# Design review: a minibinder for a clostridial TetR/AcrR regulator

The target is a TetR/AcrR family transcriptional regulator from Clostridia.

Target sequence: MENPYKSINELKTGKITTAQKVLFDGLIKLWKTKPIYKISVKELTEVSNVARSTFYVYYKNIDELIEDIENYHISQMMHLNEELMNTEIKLDVYLSYYQETINYVKKNKDVFYAFLIANINNRFIQKWKDGMKYHLLEREYRLYNADNCNLILEMVASQVIAGYTFWLTNPNDVNINGLAKIVSQTLRLIEI

Starting binder sequence: DKKEFKKELKKLKKLLKEMLKKVLEKSDDGDDDDDDLDDMIMILFMLFAEVIASALIYASMSN

Predicted structure:
């Protein structure tokens, strides 16, 4: 049975040139503060301190640059999470896995803030969810035959996106005792 | 089979309880490097999401 999301795992881990990195940084700086439809190639290249001709060596338009940024970060995250294929359920394995992903988001906070909050980028969000769905199906092959598999995958992936969105927006707006009550009561409702 | 998955889900629920205890202990100590507590809260949420995912999978399995 072939994983229907395998194309997201085949995104190449691209090396980016110095010029591409400068263009990435310039776009994220502008995207944080204004709607994407207001960003021109002229404005981007001025902020990035490169010639317009340099931009057109790599990209036809701003959207091609945006998609390259999306694919770069999704590919990086996909390769971070390869170790979760260990089926041993231990706290230290889960801590390491989640910590690596959290660290990547923190290191690239401006990018994730741009895509999740400042200019909600549904294409990036779907790519990230597809990456999670790929890994979930690789860990749990029994899902291939589950009733409503696609619904379960969507619910789980969307839950993780919501967690990061909240964390990036409201990092100090967590009532820990309230959260503990929610977790404890939910665990009692999940009878096993 | 469904019985084996049930055992896996029980272990995951235990891990979530352990993580919740660690978060509460860290919160009570007042020794907050804010980054550490924020990270632990996010890990708690991810582990909570994992328990919910596993419960949904379990519920979808035929007997």
């Amino acid at each position: 049975m072939e994983n229907p999301y395998k194309s997201i795992n085949e995104l190449k881990t691209g090396k980016i040139t110095t010029a591409q990195k400068v263009l990435f940084d310039g776009l994220i700086k502008l995207w944080k503060t204004k709607p994407i439809y207001k960003i021109s190639v002229k404005e981007l290249t001025e902020v990035s301190n490169v010639a317009r001709s340099t931009f057109y060596v790599y990209y036809k338009n701003i959207d091609e640059l945006i998609e390259d940024i999306e694919n770069y970060h999704i590919s990086q995250m996909m390769h971070l999470n390869e170790e979760l294929m260990n089926t041993e359920i231990k706290l230290d394995v889960y801590l390491s896995y989640y910590q690596e992903t959290i660290n990547y988001v923190k290191k690239n906070k401006d990018v994730f803030y741009a895509f999740l909050i400042a200019n909600i980028n549904n294409r990036f969000i779907q790519k990230w969810k597809d990456g999670m769905k790929y890994h979930l199906l690789e860990r749990e092959y029994r899902l291939y035959n589950a009733d409503n598999c696609n619904l379960i995958l969507e619910m789980v992936a969307s839950q993780v996106i919501a967690g990061y969105t909240f964390w990036l927006t409201n990092p100090n707006d967590v009532n820990i005792n309230g959260l503990a009550k929610i977790v404890s009561q939910t665990l009692r409702l999940i009878e096993i | 089979d469904k019985k084996e998955f049930k055992k896996e889900l029980k272990k995951l629920k235990k891990l979530l309880k352990e993580m919740l205890k660690k978060v509460l202990e860290k919160s009570d100590d007042g020794d907050d490097d804010d980054d550490d507590l924020d990270d632990m809260i996010m890990i708690l949420f991810m582990l909570f999401a994992e328990v919910i995912a596993s419960a949904l999978i379990y519920a979808s399995m035929s007997n």

All structures and the effects of all substitutions are computer predictions rather than measurements.

## Round 1: E8M and F48M

For this binder, E8M with F48M is predicted to be binding-neutral. In the binder's first helix, M8 still touches target I89 but gives up both a salt bridge to R142 and an unfavorable approach to E140, changes that may cancel. In the second helix, M48 covers the same target residues as phenylalanine (I182, V183 and T186), suggesting that this patch does not require a ring. Neither substitution is kept.

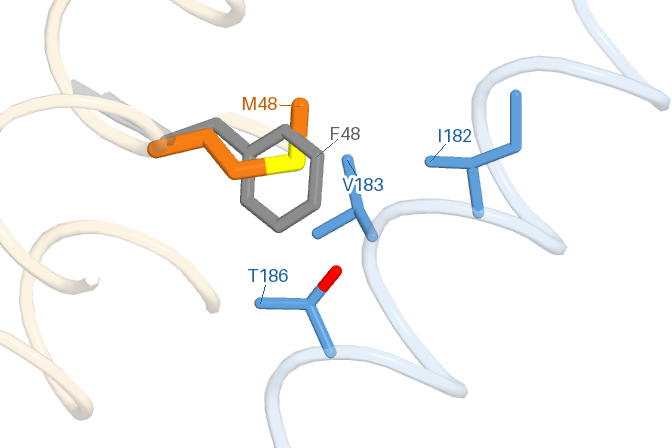
F48M beside target I182, V183 and T186, with the old side chain gray, the new one orange and target residues blue. These views use one predicted model apiece and draw its polar contacts as dashes; some don't hold up in repeat predictions, and the text doesn't count them.

## Round 2: L20M and I41Y

With L20M and I41Y, predicted binding weakens. Binder M20, in the first helix, retains target A180 and V183 and reaches S184. Binder Y41, early in the second helix, adds target N175 and L179 to V174 and I176. The extra contacts do not explain the decline, though tyrosine may be too bulky here. The starting sequence remains the best design so far.

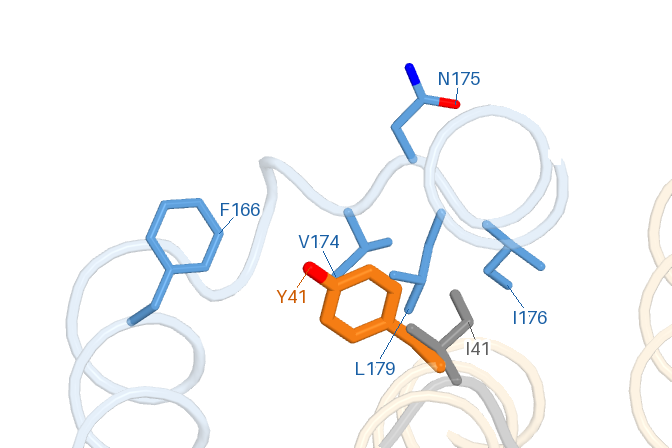
I41Y with target F166, V174, N175, I176 and L179.

## Round 3: E8D and L15V

Summary for E8D with L15V: a predicted improvement. Both shorten side chains on the first helix. Binder D8 holds on to target I89 and the R142 salt bridge while no longer sitting near the acidic E140. Binder V15 stays against target I89, K90 and L91 but leaves Y94. Easing repulsion without sacrificing the salt bridge may help, although neither substitution is tested alone. Both are carried forward.

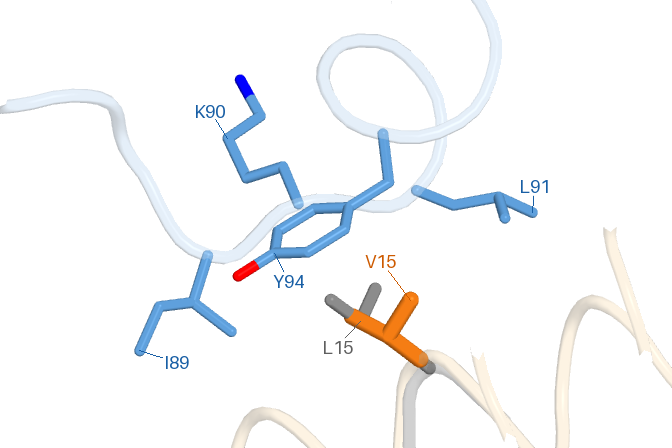
L15V with target I89, K90, L91 and Y94.

## Round 4: L20N and S60D

The predicted effect of L20N with S60D on binding is positive. Binder N20 preserves leucine's contacts with target A180 and V183 and adds hydrogen bonds to S184 and the A180 backbone. At the end of the second helix, S60 only grazes the target, whereas D60 hydrogen-bonds to the backbone of target D147 and N148 and to the N148 side chain. These polar anchors plausibly outweigh the like charge on D147. Both substitutions join the best design so far.

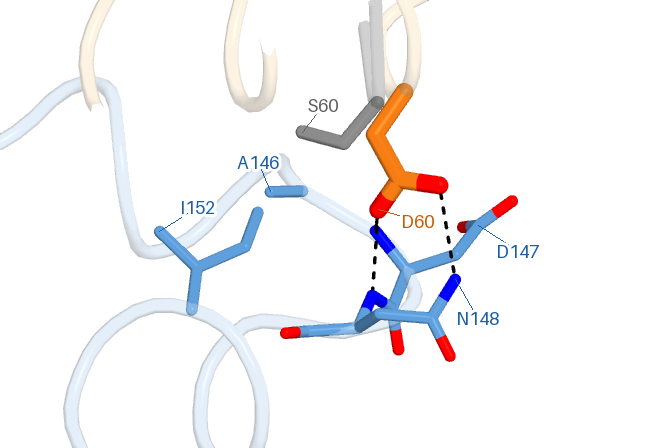
S60D with target A146, D147, N148 and I152.

## Round 5: F5V and A55D

For this binder, F5V with A55D is expected to hinder binding. Near the binder's N-terminus, F5 lies against target E140 and R142, while the smaller valine reaches only R142. In the second helix, D55 puts a carboxylate where alanine meets target I190. A charge against that hydrophobic side chain is likely costly, though the lost ring could also contribute. The pair is dropped.

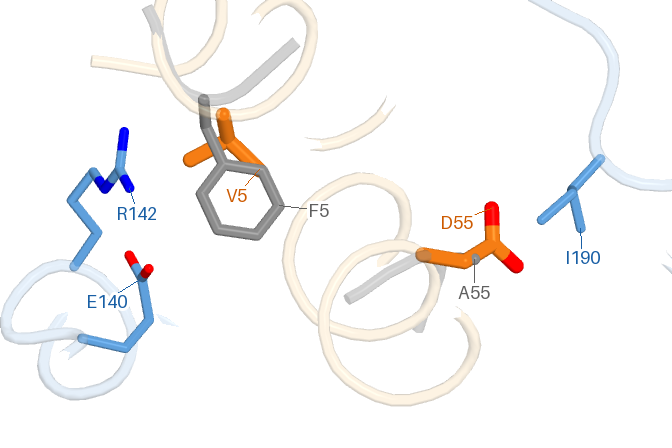
F5V and A55D with target E140, R142 and I190.

## Round 6: M46W and E50R

With M46W and E50R, modelled binding holds steady. Midway along the binder's second helix, W46 meets target Y98, V160 and Y164, just as methionine does. Binder E50 forms a hydrogen bond to target Y98 and a salt bridge to R139; arginine instead bonds to Y141 and pairs with E140. With both charges available on the target, one set of partners seems to replace the other. The best design so far is unchanged.

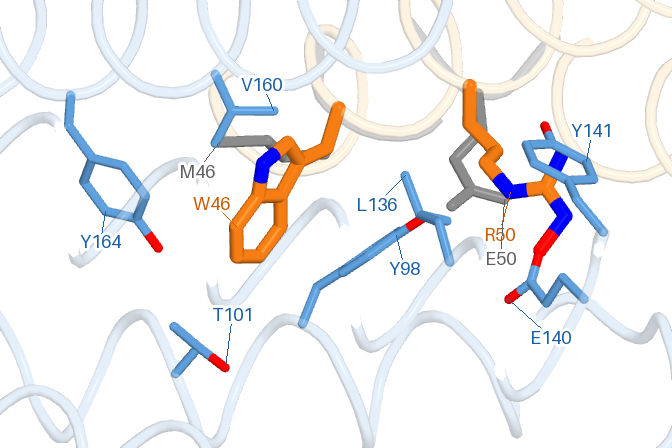
M46W and E50R with target Y98, L136, E140, Y141, V160 and Y164.

## Round 7: M42D and D60S

Summary for M42D with D60S: a large predicted setback. The model cannot place this variant reliably, so only the old contacts offer clues. Binder M42, in the second helix, nestles among target I102, G163, Y164 and W167, a largely nonpolar site where aspartate would be expensive to bury. D60S also removes the carboxylate that bonds to the target's D147–N148 loop. Both losses may matter, and neither substitution is kept.

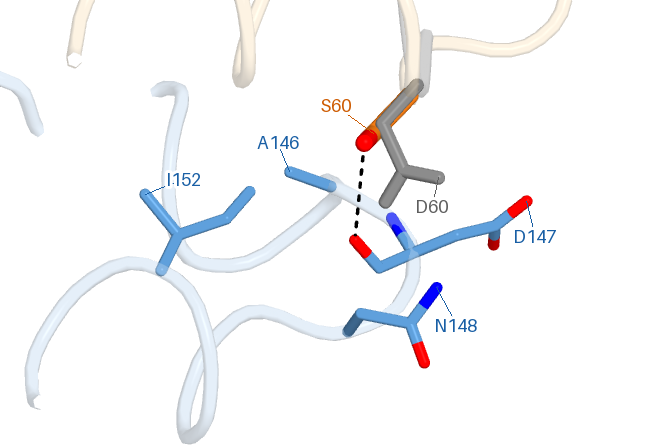
D60S with target A146, D147, N148 and I152.

## Round 8: L16D and M19F

The computed effect of L16D with M19F on binding is negative. On the first helix, binder L16 rests against target V183 and L187. Aspartate gains a hydrogen bond to S184 but loses V183 and brings charge next to L187. Binder F19 keeps target L95 but loses methionine's contact with L91. The new bond probably cannot repay the lost hydrophobic contact, and the pair is set aside.

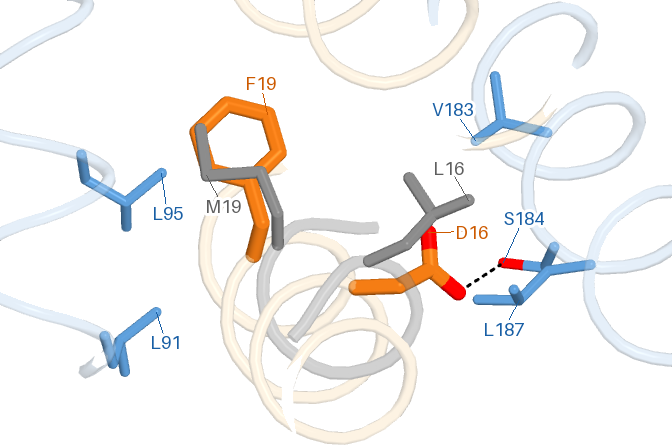
L16D and M19F with target L91, L95, V183, S184 and L187.

## Round 9: D38S and I41V

For this binder, D38S with I41V is predicted to help binding. Near the start of the second helix, D38 only brushes target W167, P171 and N172, while serine forms a hydrogen bond to W167. Binder V41 maintains the contacts with target V174 and I176 using less bulk. The new bond or an easier fit could account for the gain, which comes even though binder D8 loses its salt bridge to target R142. Both substitutions are carried forward.

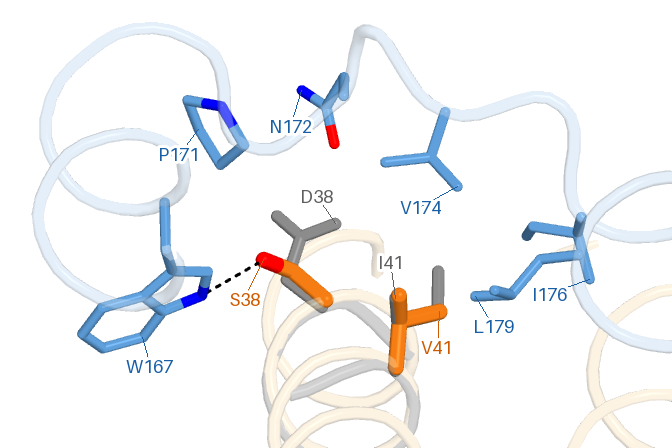
I41V and D38S with target W167, P171, N172, V174 and I176.

## Round 10: M46Q and E50Q

With M46Q and E50Q, predicted binding stays about the same. Binder Q46 loses target I102 but keeps Y98, V160 and Y164, now hydrogen-bonding to Y164. Binder Q50 bonds to target Y94 and Y98, shedding both the R139 salt bridge and the repulsion from E140. As in round 6, the nearby tyrosines appear to give these positions alternative partners. The best design so far stays as it is.

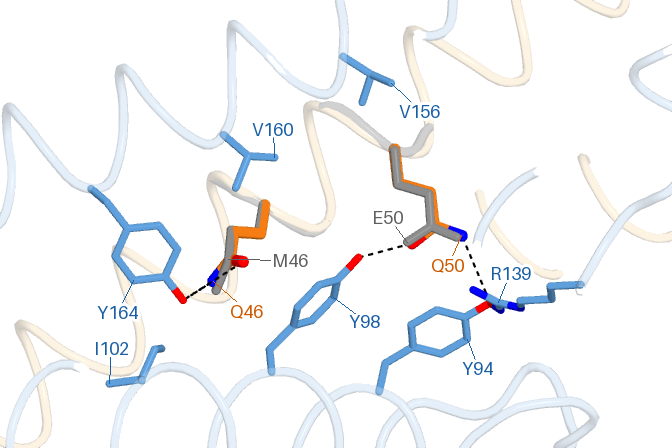
E50Q and M46Q with target Y94, Y98, I102, R139, V160 and Y164.

## Round 11: N20Y and I57R

Summary for N20Y with I57R: a major setback in predicted binding. Binder Y20 touches target V183 and S184 but forfeits asparagine's hydrogen bonds to A180 and S184. Late in the second helix, R57 leaves isoleucine's partners, target Y141 and I152, for a salt bridge with E140 and a hydrogen bond to the R142 backbone. These new polar links apparently fail to replace what is lost at the two sites. The pair is discarded.

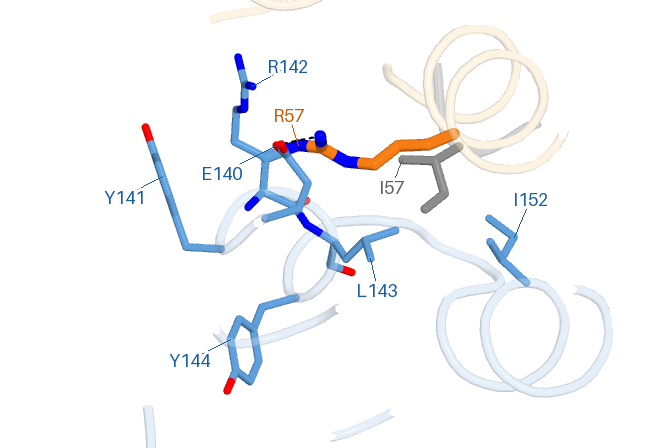
I57R with target E140, Y141, R142, L143 and I152.

## Round 12: M42F and A53R

The effect of M42F with A53R on binding is predicted to be negative. Binder F42 meets the same target residues as methionine: I102, G163, Y164 and W167. Farther along the second helix, R53 keeps alanine's contact with target V156 and adds L136, placing a charged side chain among hydrophobic ones. Binder S38 also loses its bond to target W167. Crowding by the rigid ring or burial of the charge could be responsible, and neither substitution is retained.

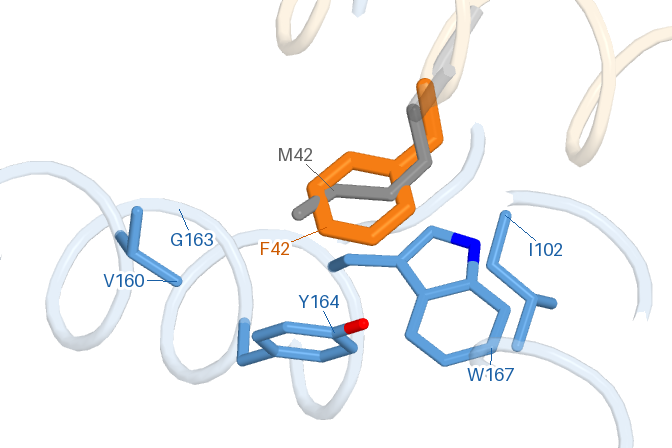
M42F with target I102, V160, G163, Y164 and W167.

## Round 13: K13E and F45K

For this binder, K13E with F45K is predicted to hinder binding severely. No dependable bound structure emerges. In the best design so far, K13 on the binder's first helix lies along target L187 and I190 and hydrogen-bonds to the I190 backbone, a donor role glutamate cannot fill. F45, on the second helix, covers target Q159 and G163, where lysine would probably bury a charge in place of a flat ring. Both substitutions are dropped.

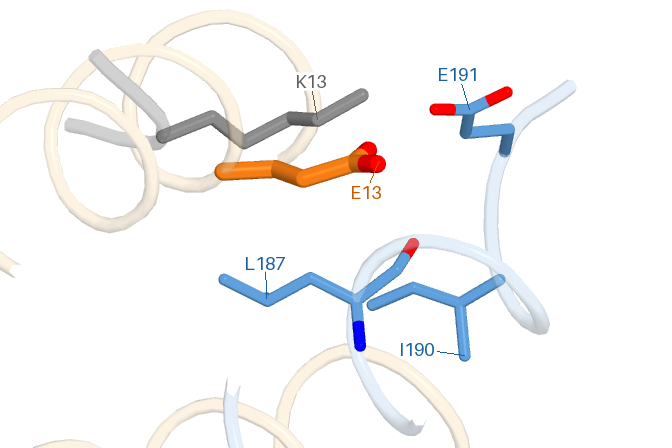
K13E with target L187, I190 and E191.

## Round 14: N20L and D60S

With N20L and D60S, modelled binding weakens. This pair reverses round 4. Binder L20 still touches target A180 and V183 but cannot make asparagine's hydrogen bonds, and S60 skims the target loop without aspartate's bonds to N148. The result supports keeping N20 and D60 together, without separating their contributions. Since D60S does less harm here than alongside M42D, the aspartate at binder position 42 probably drives much of round 7's decline.

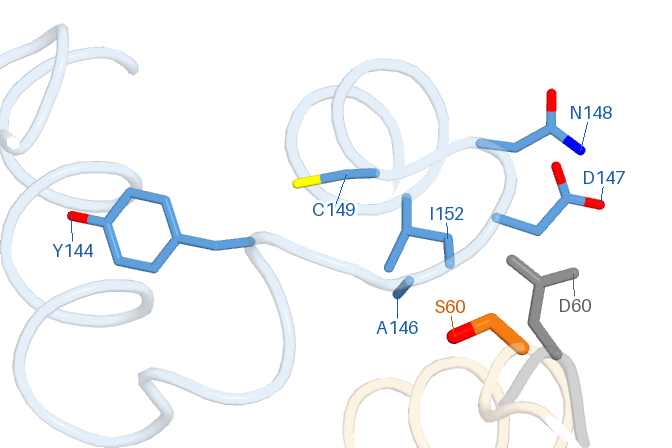
D60S with target Y144, A146, D147, N148 and I152.

## Round 15: F45K and A53K

Summary for F45K with A53K: a large computed setback. The binder's placement is too uncertain to read new contacts. The substitutions remove the ring over target Q159 and G163 and put a long, charged side chain where alanine meets target V156. F45K is shared with the similarly poor variant in round 13, making it the leading suspect, although it is never tested alone. Neither lysine is kept.

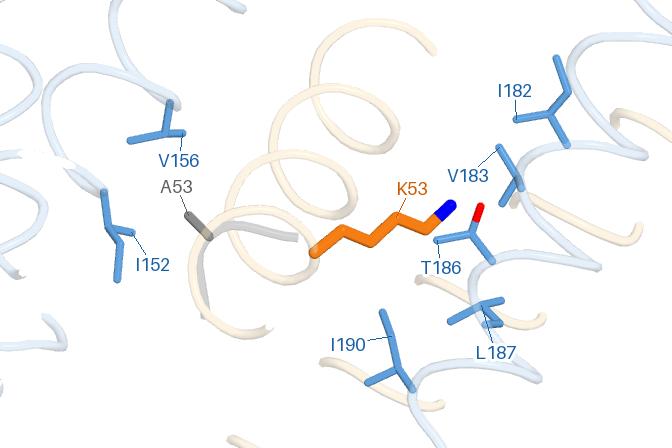
A53K, with the variant laid onto the earlier design's pose, near target I152, V156, I182, V183, T186, L187 and I190.

## The resulting design

The best design overall comes from round 9. It carries E8D, L15V, L20N, D38S, I41V and S60D, and is predicted to bind far better than the starting sequence, with a confidently modelled interface.

Final binder sequence: DKKEFKKDLKKLKKVLKEMNKKVLEKSDDGDDDDDDLSDMVMILFMLFAEVIASALIYADMSN

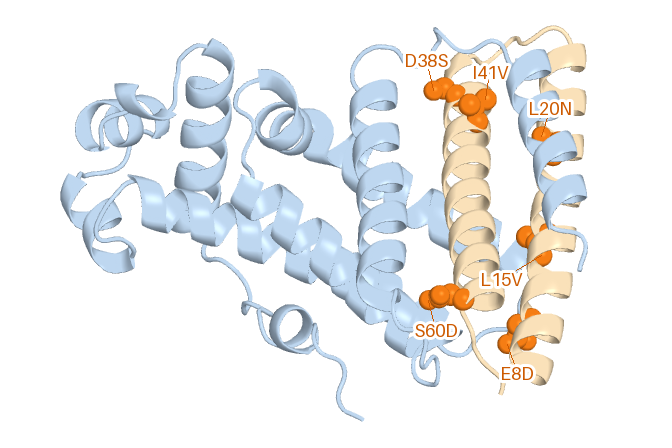
The final complex, with the target pale blue, the binder pale orange and side chains that differ from the start as orange spheres.

## What this target wants

The predictions favor a hydrophobic core with hydrogen bonds at its edges. On the binder, that means methionine at 42 among target I102, Y164 and W167, an aromatic ring at 45 over G163, leucine at 16 against V183 and L187, and isoleucine at 57 beside Y141 and I152. Small nonpolar residues suit binder positions 15, 41, 53 and 55.

The favored polar anchors are binder N20 to target A180 and S184, binder S38 to target W167, and binder D60 to target N148. Binder K13 adds a bond to the target's I190 backbone. There is more freedom at binder position 48, which accepts methionine, and at 46 and 50, which tolerate both tryptophan with arginine and a pair of glutamines.

Because every substitution comes paired with another, these preferences remain inferences. The predictions argue against charge at binder positions 16, 53, 55 and 57, and especially at 42 and 45. They also disfavor tyrosine at 20 or 41, and trading hydrophobic contact for a new salt bridge or hydrogen bond in the core.